The target is TATA-box-binding protein.

Target sequence: MTEDEERLTVVNVVASTRVAEELDLPDIAIQLNCEYEPEQFPGVVYRVTDPKLAILMFRSGRAVCTGGKNEDNIHTGIERMIADLRKAGIETWDLKDVEIEVQNMVATYALHYPEDYDGTAKRDTLEMKQGTPLAGLPRKLNLNNLTFHLPFDKVEYEPEQFPGLIYRLDFPKVVCLIFGSGKMVITGARHKDEILEAVQIIKDELADLL

Starting minibinder sequence: MSAQELLVQLFRSFPEERQREALRDSVRRLNGVELTEEQVRNFLESHPDIAVDLAFSVNDVAEISQ

Here is the predicted structure of the unmutated complex.
Amino acid sequence: MTEDEERLTVVNVVASTRVAEELDLPDIAIQLNCEYEPEQFPGVVYRVTDPKLAILMFRSGRAVCTGGKNEDNIHTGIERMIADLRKAGIETWDLKDVEIEVQNMVATYALHYPEDYDGTAKRDTLEMKQGTPLAGLPRKLNLNNLTFHLPFDKVEYEPEQFPGLIYRLDFPKVVCLIFGSGKMVITGARHKDEILEAVQIIKDELADLL
Amino acid sequence: MSAQELLVQLFRSFPEERQREALRDSVRRLNGVELTEEQVRNFLESHPDIAVDLAFSVNDVAEISQ
């Protein structure tokens, strides 16, 4: 486990799948007591409480799962949904034939080490190496300065409109939000490796300024 | 329609006040930043795809819908 992996927190995983050739949404809504407002949204909203997830089911048999913190959450939620559907007598494909694809991952990353007000607790959750690249960086980033060192057609920073710097990378294809605190949000990745690559690219591009 | 477009569509089906609250709450909880009302409205208009990614990161789909 690297230092970067310890600063990174995956906060959402979105996945898609298909569980049946067709789904009778009004029937599912009644039998599973799910939210279904077709005039507002064409899918049934199925909830899982542990792990806490939402799964959207569509007439085509496709489903979208959101709210997971890792792929295990996604798999568990979809398995429970299939079990509930089958318990209600609703046809689904066998679990072995259900393919799950991650479509989006959202993560936070701390560019700065937070000051340790309770050193024991912070040290137990974040292992820090002496002399990291972030050592000695100012507590607040000058986002205007950062924008001048990034490709102008990939960066948006208008603090009256949004206090964070928005940086769109092409490779990996992700969006990074950078705030003055040194906290980042990375979204649009399909794999954790893409998040780590994006973090490294940003750290390399901004090394002299961070 | 992609999974992300479907999530944007779902989010847009919620009352606008709930959409603004969800975005404001998500940015506060993820980054410690409190958006102004103007910043929230501008961001929802300019970057609905990012806004949805942030809003759904806090597992508040049920709370947003109500």

Nothing here was measured: every structure and every effect on binding is a prediction.

The first candidate was Val33Phe, and in a word, its predicted effect was negative. In the starting design, the baseline at this point, this binder loop valine lay against the target's Pro163 and Phe179. Phenylalanine reached only Pro163, and binder Ile50 also lost target Val175. The ring may have been too bulky to settle where valine had.

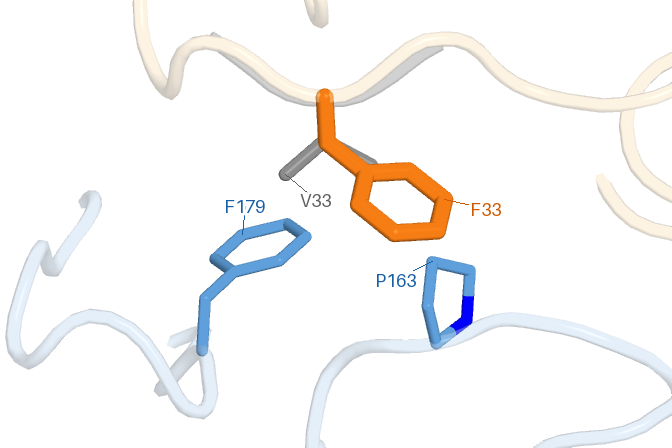
Val33Phe beside target Pro163 and Phe179, with the old side chain in gray, the new one in orange and target residues in blue. Throughout, dashed lines are the polar contacts of just the one model drawn; the description keeps to bonds found in a majority of the models.

Against the baseline, Ser13Thr/His47Tyr/Asn59His was computed to be negative for binding. The binder's loop residue His47 had hydrogen-bonded to target Glu156 and Arg168 while resting on Ile166. Tyrosine kept Glu156 and Ile166 but dropped Arg168. Thr13 still met target Gln40, position 59 stayed unengaged, and binder Ile50 again lost Val175. The missing hydrogen bond is a plausible cause, though the changes were not separated.

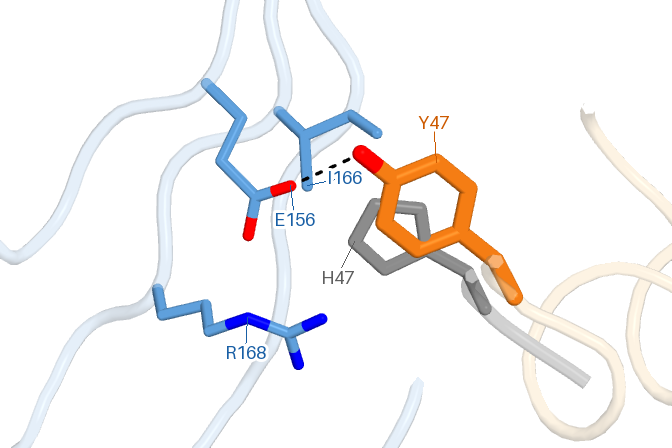
His47Tyr with target Glu156, Ile166 and Arg168.

With Ala3Pro included, the binder was predicted to underperform the baseline. Near the start of helix 1, alanine had touched target Val64 and Gln103. Proline kept both and added Ser16, while binder Ile50 lost Val175. Proline's rigid backbone may have altered how the helix sat, but the local contacts did not explain the decline.

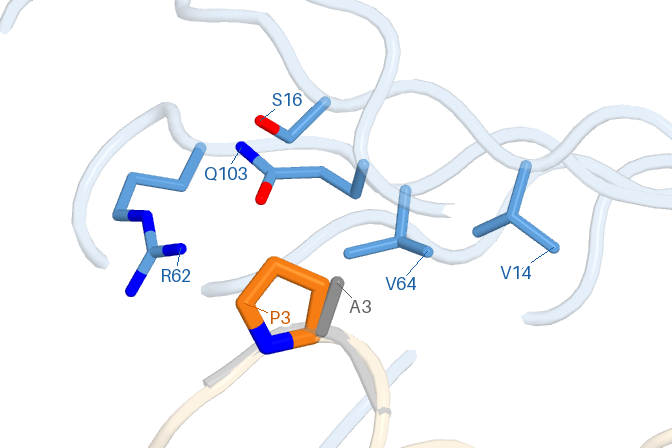
Ala3Pro among target Val14, Ser16, Arg62, Val64 and Gln103.

Asn31Val/Phe43Met/Glu63Asp seemed favorable to binding in the model, and this candidate became the baseline. In helix 2, Asn31 had touched target Phe179, and valine added Lys183. A nonpolar side chain plausibly suits an aromatic ring and the hydrocarbon stem of a lysine. Met43 kept target Phe162, and position 63 had no lasting contact. Elsewhere, binder Asp49 formed a salt bridge with target Arg168 and Ile50 reached Ile166, while Val33 lost Phe179. No single change could claim the gain.

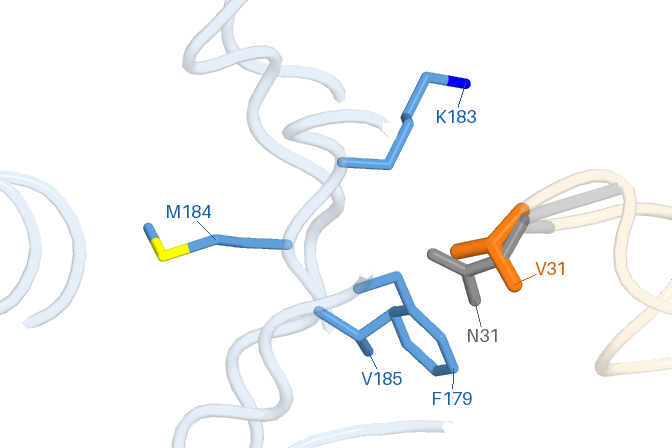
Asn31Val with target Phe179, Lys183, Met184 and Val185.

Leu30Phe/Glu38Asp/Ala62Ser was, in short, predicted to be far worse. Leu30 in helix 2 had rested on target Val11 and Thr108, and phenylalanine extended to Val185 as well. Ser62 met target Arg47 more fully than alanine had, and position 38 stayed out of contact. Added contacts therefore did not guarantee improvement. Crowding by the ring, or the weaker helix preference of aspartate and serine, might have contributed.

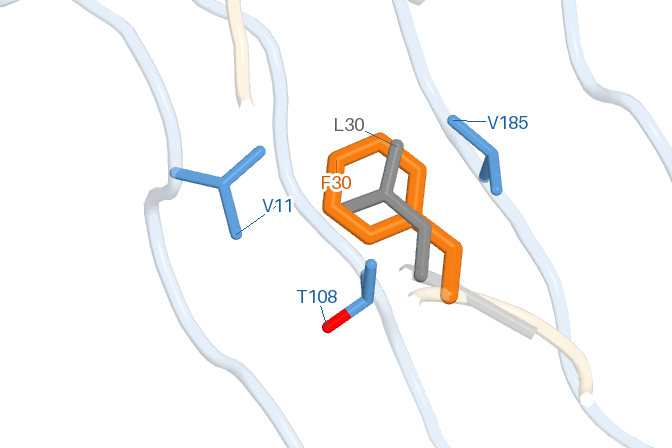
Leu30Phe with target Val11, Thr108 and Val185.

The computed outcome for Gln39Val was weaker binding than the baseline. From helix 3, glutamine had hydrogen-bonded to the backbone of target Pro159 and lain against Gln161 and Pro163. Valine touched Gln161 and Phe162, but its short, nonpolar side chain cannot donate a hydrogen bond. Losing that tie to the target loop was the likely cost.

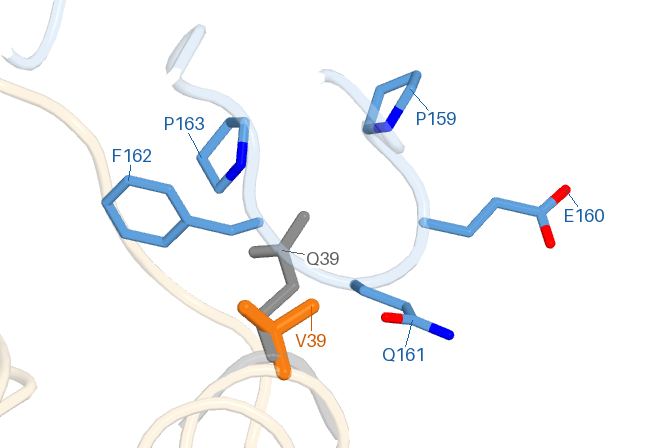
Gln39Val beside the target loop from Pro159 to Pro163.

A binder carrying Leu35Gln/Ile64Phe was expected to fall short of the baseline. The loop residue Leu35 had covered target Phe162 and Pro163, whereas glutamine kept only Pro163, perhaps because a polar amide is a poor partner for that hydrophobic patch. Position 64 made no stable contact. Binder Val33 and Asp53 regained target Phe179 and Val106, respectively, but Asp49 lost its salt bridge.

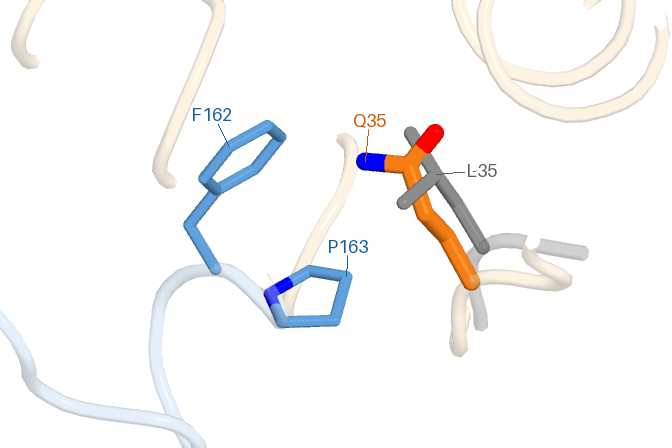
Leu35Gln with target Phe162 and Pro163.

Asn59Glu appeared unfavorable to predicted binding. Neither side chain at this binder loop position held on to the target, yet Asp49 lost its salt bridge with target Arg168 and Ile50 lost Ile166. The effect was presumably indirect, perhaps through the shape of the loop following helix 4.

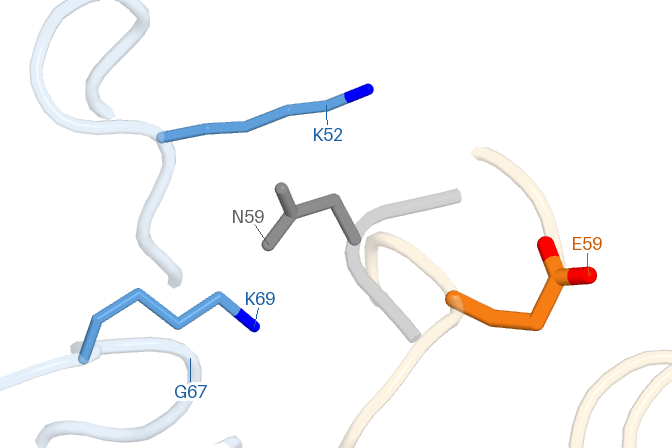
Asn59Glu with target Lys52, Gly67 and Lys69.

One word for the predicted effect of Gln9Glu would be better, and it was carried into the baseline. This helix 1 residue lay against target Phe41 both before and after. The two side chains have nearly the same shape, and the new charge formed no salt bridge, so the contacts left the gain unexplained.

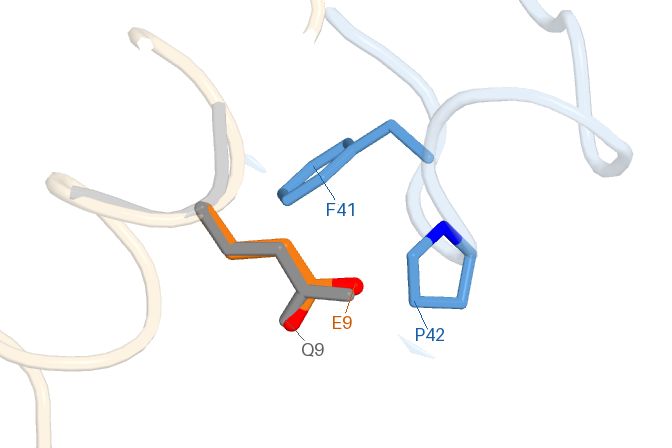
Gln9Glu with target Phe41 and Pro42.

Compared with the baseline, Leu6Met/His47Leu/Asp60Ser computed as strongly negative for binding. The model could no longer place the binder reliably. Previously, Leu6 had rested on target Phe58, His47 had hydrogen-bonded to Glu156 and Arg168, and the loop residue Asp60 had formed a salt bridge with Lys52. Leucine cannot make those hydrogen bonds and serine has no charge, so removing these polar anchors together may have been too much.

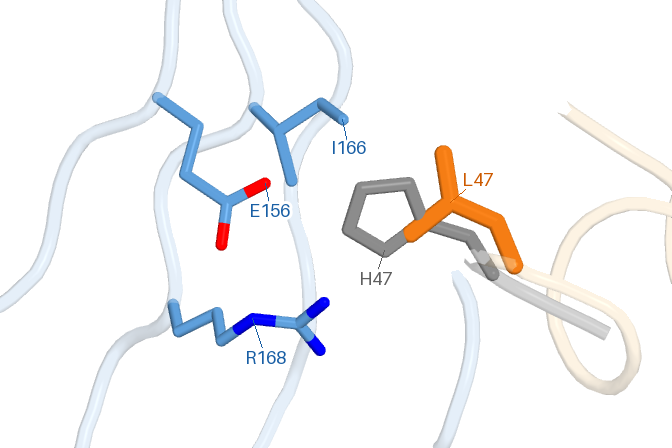
His47Leu with target Glu156, Ile166 and Arg168.

With Arg29Gln/Asn42His in place, the binder was predicted to outbind the baseline, which it then replaced. Position 29 in helix 2 had no persistent target contact in either form. In helix 3, His42 lay against target Gln161, as asparagine had. The histidine ring might offer a broader surface, or shedding a positive charge might have helped, but the contacts could not distinguish these possibilities.

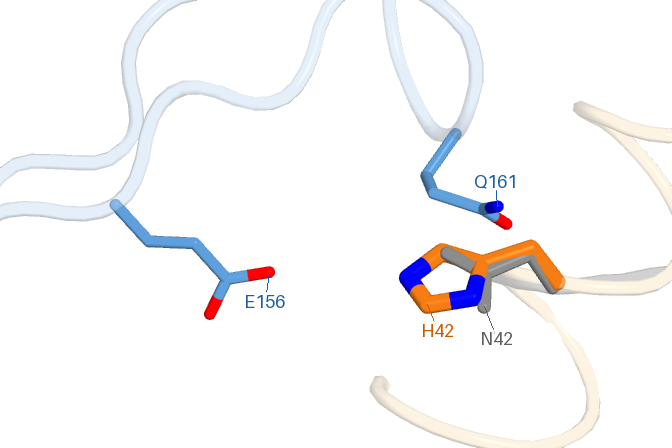
Asn42His with target Glu156 and Gln161.

Leu35Phe/Ser57Thr/Asp60Ala looked highly unfavorable to binding in the prediction, which yielded no dependable arrangement of the complex. In the baseline, Leu35 had covered target Phe162 and Pro163, Ser57 in helix 4 had touched Val11, and Asp60 had paired with Lys52. This candidate shared the loss of Asp60 with the earlier one that could not be placed. That cast suspicion on the missing salt bridge, although added bulk at 35 or 57 could also have mattered.

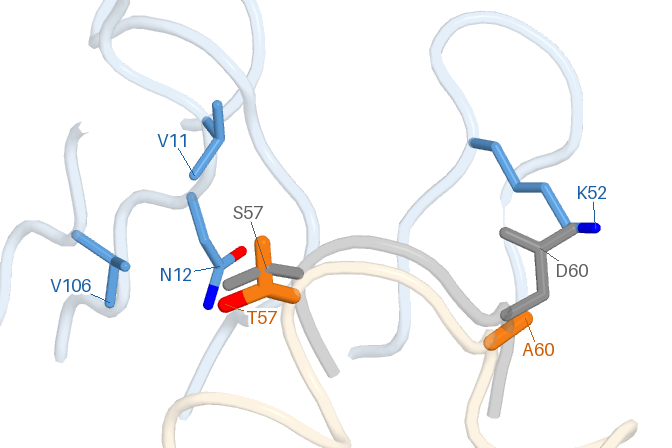
Ser57Thr/Asp60Ala with target Val11, Asn12, Lys52 and Val106.

I would sum up Met43Phe/Asp49Thr/Asp63Ser as a predicted improvement, and it became the baseline. Position 43 in helix 3 returned to phenylalanine, still against target Phe162, where two aromatic rings may fit well. Thr49 gave up the salt bridge with target Arg168, and Ser63 remained unengaged. Binder Asp53 gained a hydrogen bond to target Thr187, while Ile50 lost Ile166. Whichever change was responsible, the Asp49 salt bridge was dispensable in this combination.

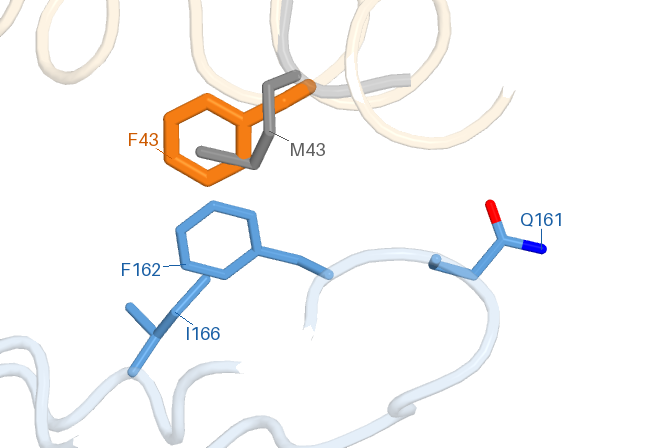
Met43Phe with target Gln161, Phe162 and Ile166.

For Ala3Gly/Gln4His/Ile50Met, computed binding fell far below the baseline. Gly3 lost alanine's contact with target Val64, though its backbone hydrogen-bonded to Gln103. His4 kept glutamine's contact with target Asn104 and also made a backbone hydrogen bond to Gln103. In helix 4, Met50 traded target Leu177 for Ile166 and Val175. Glycine may have loosened helix 1, or methionine may have fitted the hydrophobic strand surface less well.

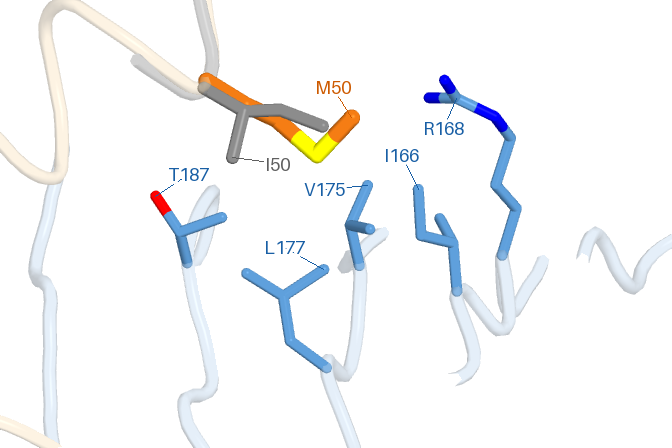
Ile50Met among target Ile166, Arg168, Val175, Leu177 and Thr187.

With Ala62Tyr, the binder was expected to track the baseline closely, and the change was not kept. Both side chains at this helix 5 position lay against target Arg47. The much larger ring found no additional partner, suggesting a site with room to spare but little to gain.

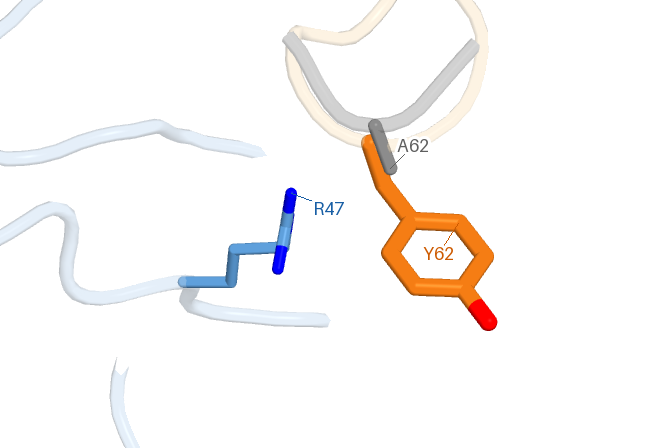
Ala62Tyr beside target Arg47.

Leu6Glu/Ser13Gln/Val33Ile seemed very unfavorable to modelled binding. Glu6 stayed on target Phe58 and added a salt bridge with Arg62. Gln13 only grazed target Gln40 and Phe41, where serine had sat against Gln40, and Ile33 added Phe179 to Pro163. The binder also shifted position, with Val31 losing target Lys183 and Leu54 losing Val185. Placing a charge against an aromatic ring may have cost more than the salt bridge returned, although that change was not isolated.

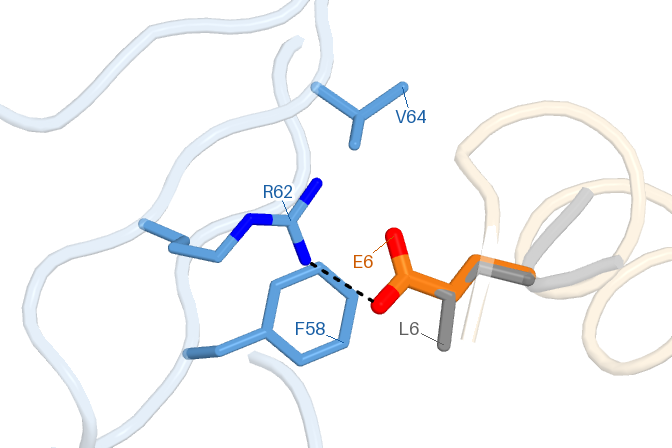
Leu6Glu with target Phe58, Arg62 and Val64.

In a word, Glu9Leu was predicted to be neutral, so glutamate stayed. Leucine kept the contact with target Phe41 and added Pro42. Since an acidic and a hydrophobic side chain did about equally well, the earlier gain at this position probably did not depend on a specific charge interaction.

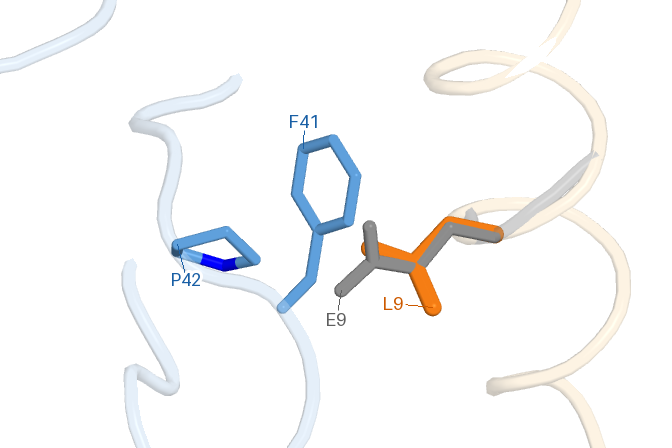
Glu9Leu with target Phe41 and Pro42.

Relative to the baseline, Phe43Ile/Leu54Ile was computed to weaken binding. Ile43 still met target Phe162, but Ile54 in helix 4 only brushed Leu177 and Val185, which leucine had covered. Isoleucine branches closer to the backbone than leucine and may have reached these strand residues less well. A contribution from position 43 could not be excluded.

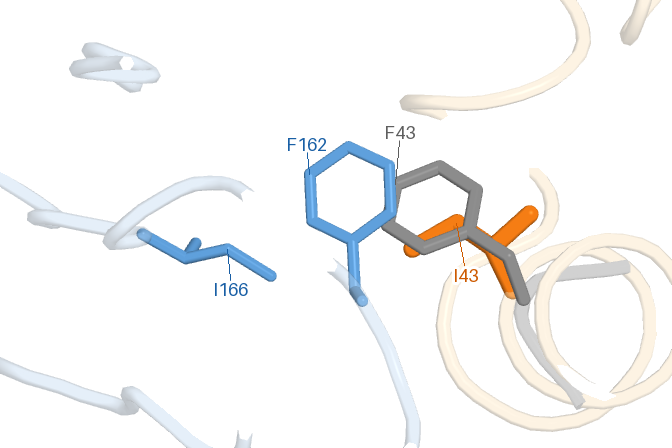
Phe43Ile with target Phe162 and Ile166.

The best design overall was the baseline established by Met43Phe/Asp49Thr/Asp63Ser. It differed from the start by Gln9Glu/Arg29Gln/Asn31Val/Asn42His/Asp49Thr/Glu63Ser and was predicted to bind far better, with a confidently modelled interface in which His42 also hydrogen-bonded to target Gln161.

Final sequence: MSAQELLVELFRSFPEERQREALRDSVRQLVGVELTEEQVRHFLESHPTIAVDLAFSVNDVASISQ

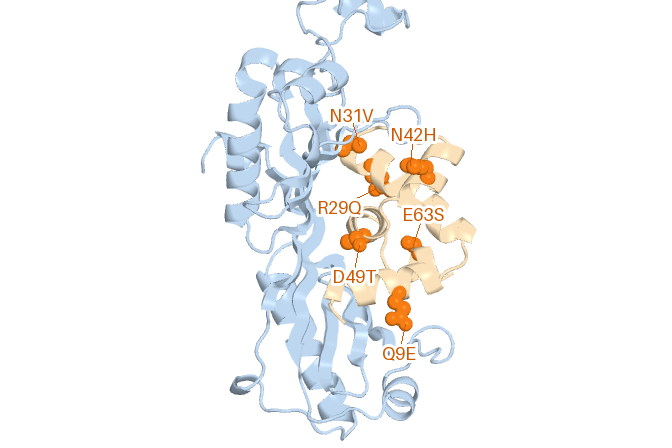
The final complex, with the target in pale blue, the binder in pale orange and side chains that differ from the start as orange spheres.

The predictions favored a binder that covered the target's hydrophobic strands and phenylalanines with closely fitting nonpolar side chains. In helix 1, that meant alanine at 3 by target Val64, and leucines at 6, 7 and 10 against Phe58, Val14 and Phe41, respectively, though the last two were never varied. Further along, the favored designs had Leu30 on target Val11, Val31 on Phe179, Val33 and Leu35 on Pro163, Phe43 on Phe162, and Ile50 and Leu54 on Leu177.

They also favored retaining the binder's polar anchors: Gln39 to the backbone of target Pro159, His42 to Gln161, His47 to Glu156 and Arg168, Asp53 to Asn104 and Thr187, and Asp60 to Lys52. Binder position 9 accepted glutamate or leucine, and 62 accepted alanine or tyrosine.

The clearest things to avoid, from single changes, were proline at binder position 3, phenylalanine at 33, valine at 39 and glutamate at 59. Combined changes also argued, less firmly, against replacing His47 or Asp60, putting charged or polar residues at 6 or 35, enlarging Leu30, and reshaping Ile50 or Leu54. Throughout, an extra contact or salt bridge was not enough on its own to predict tighter binding.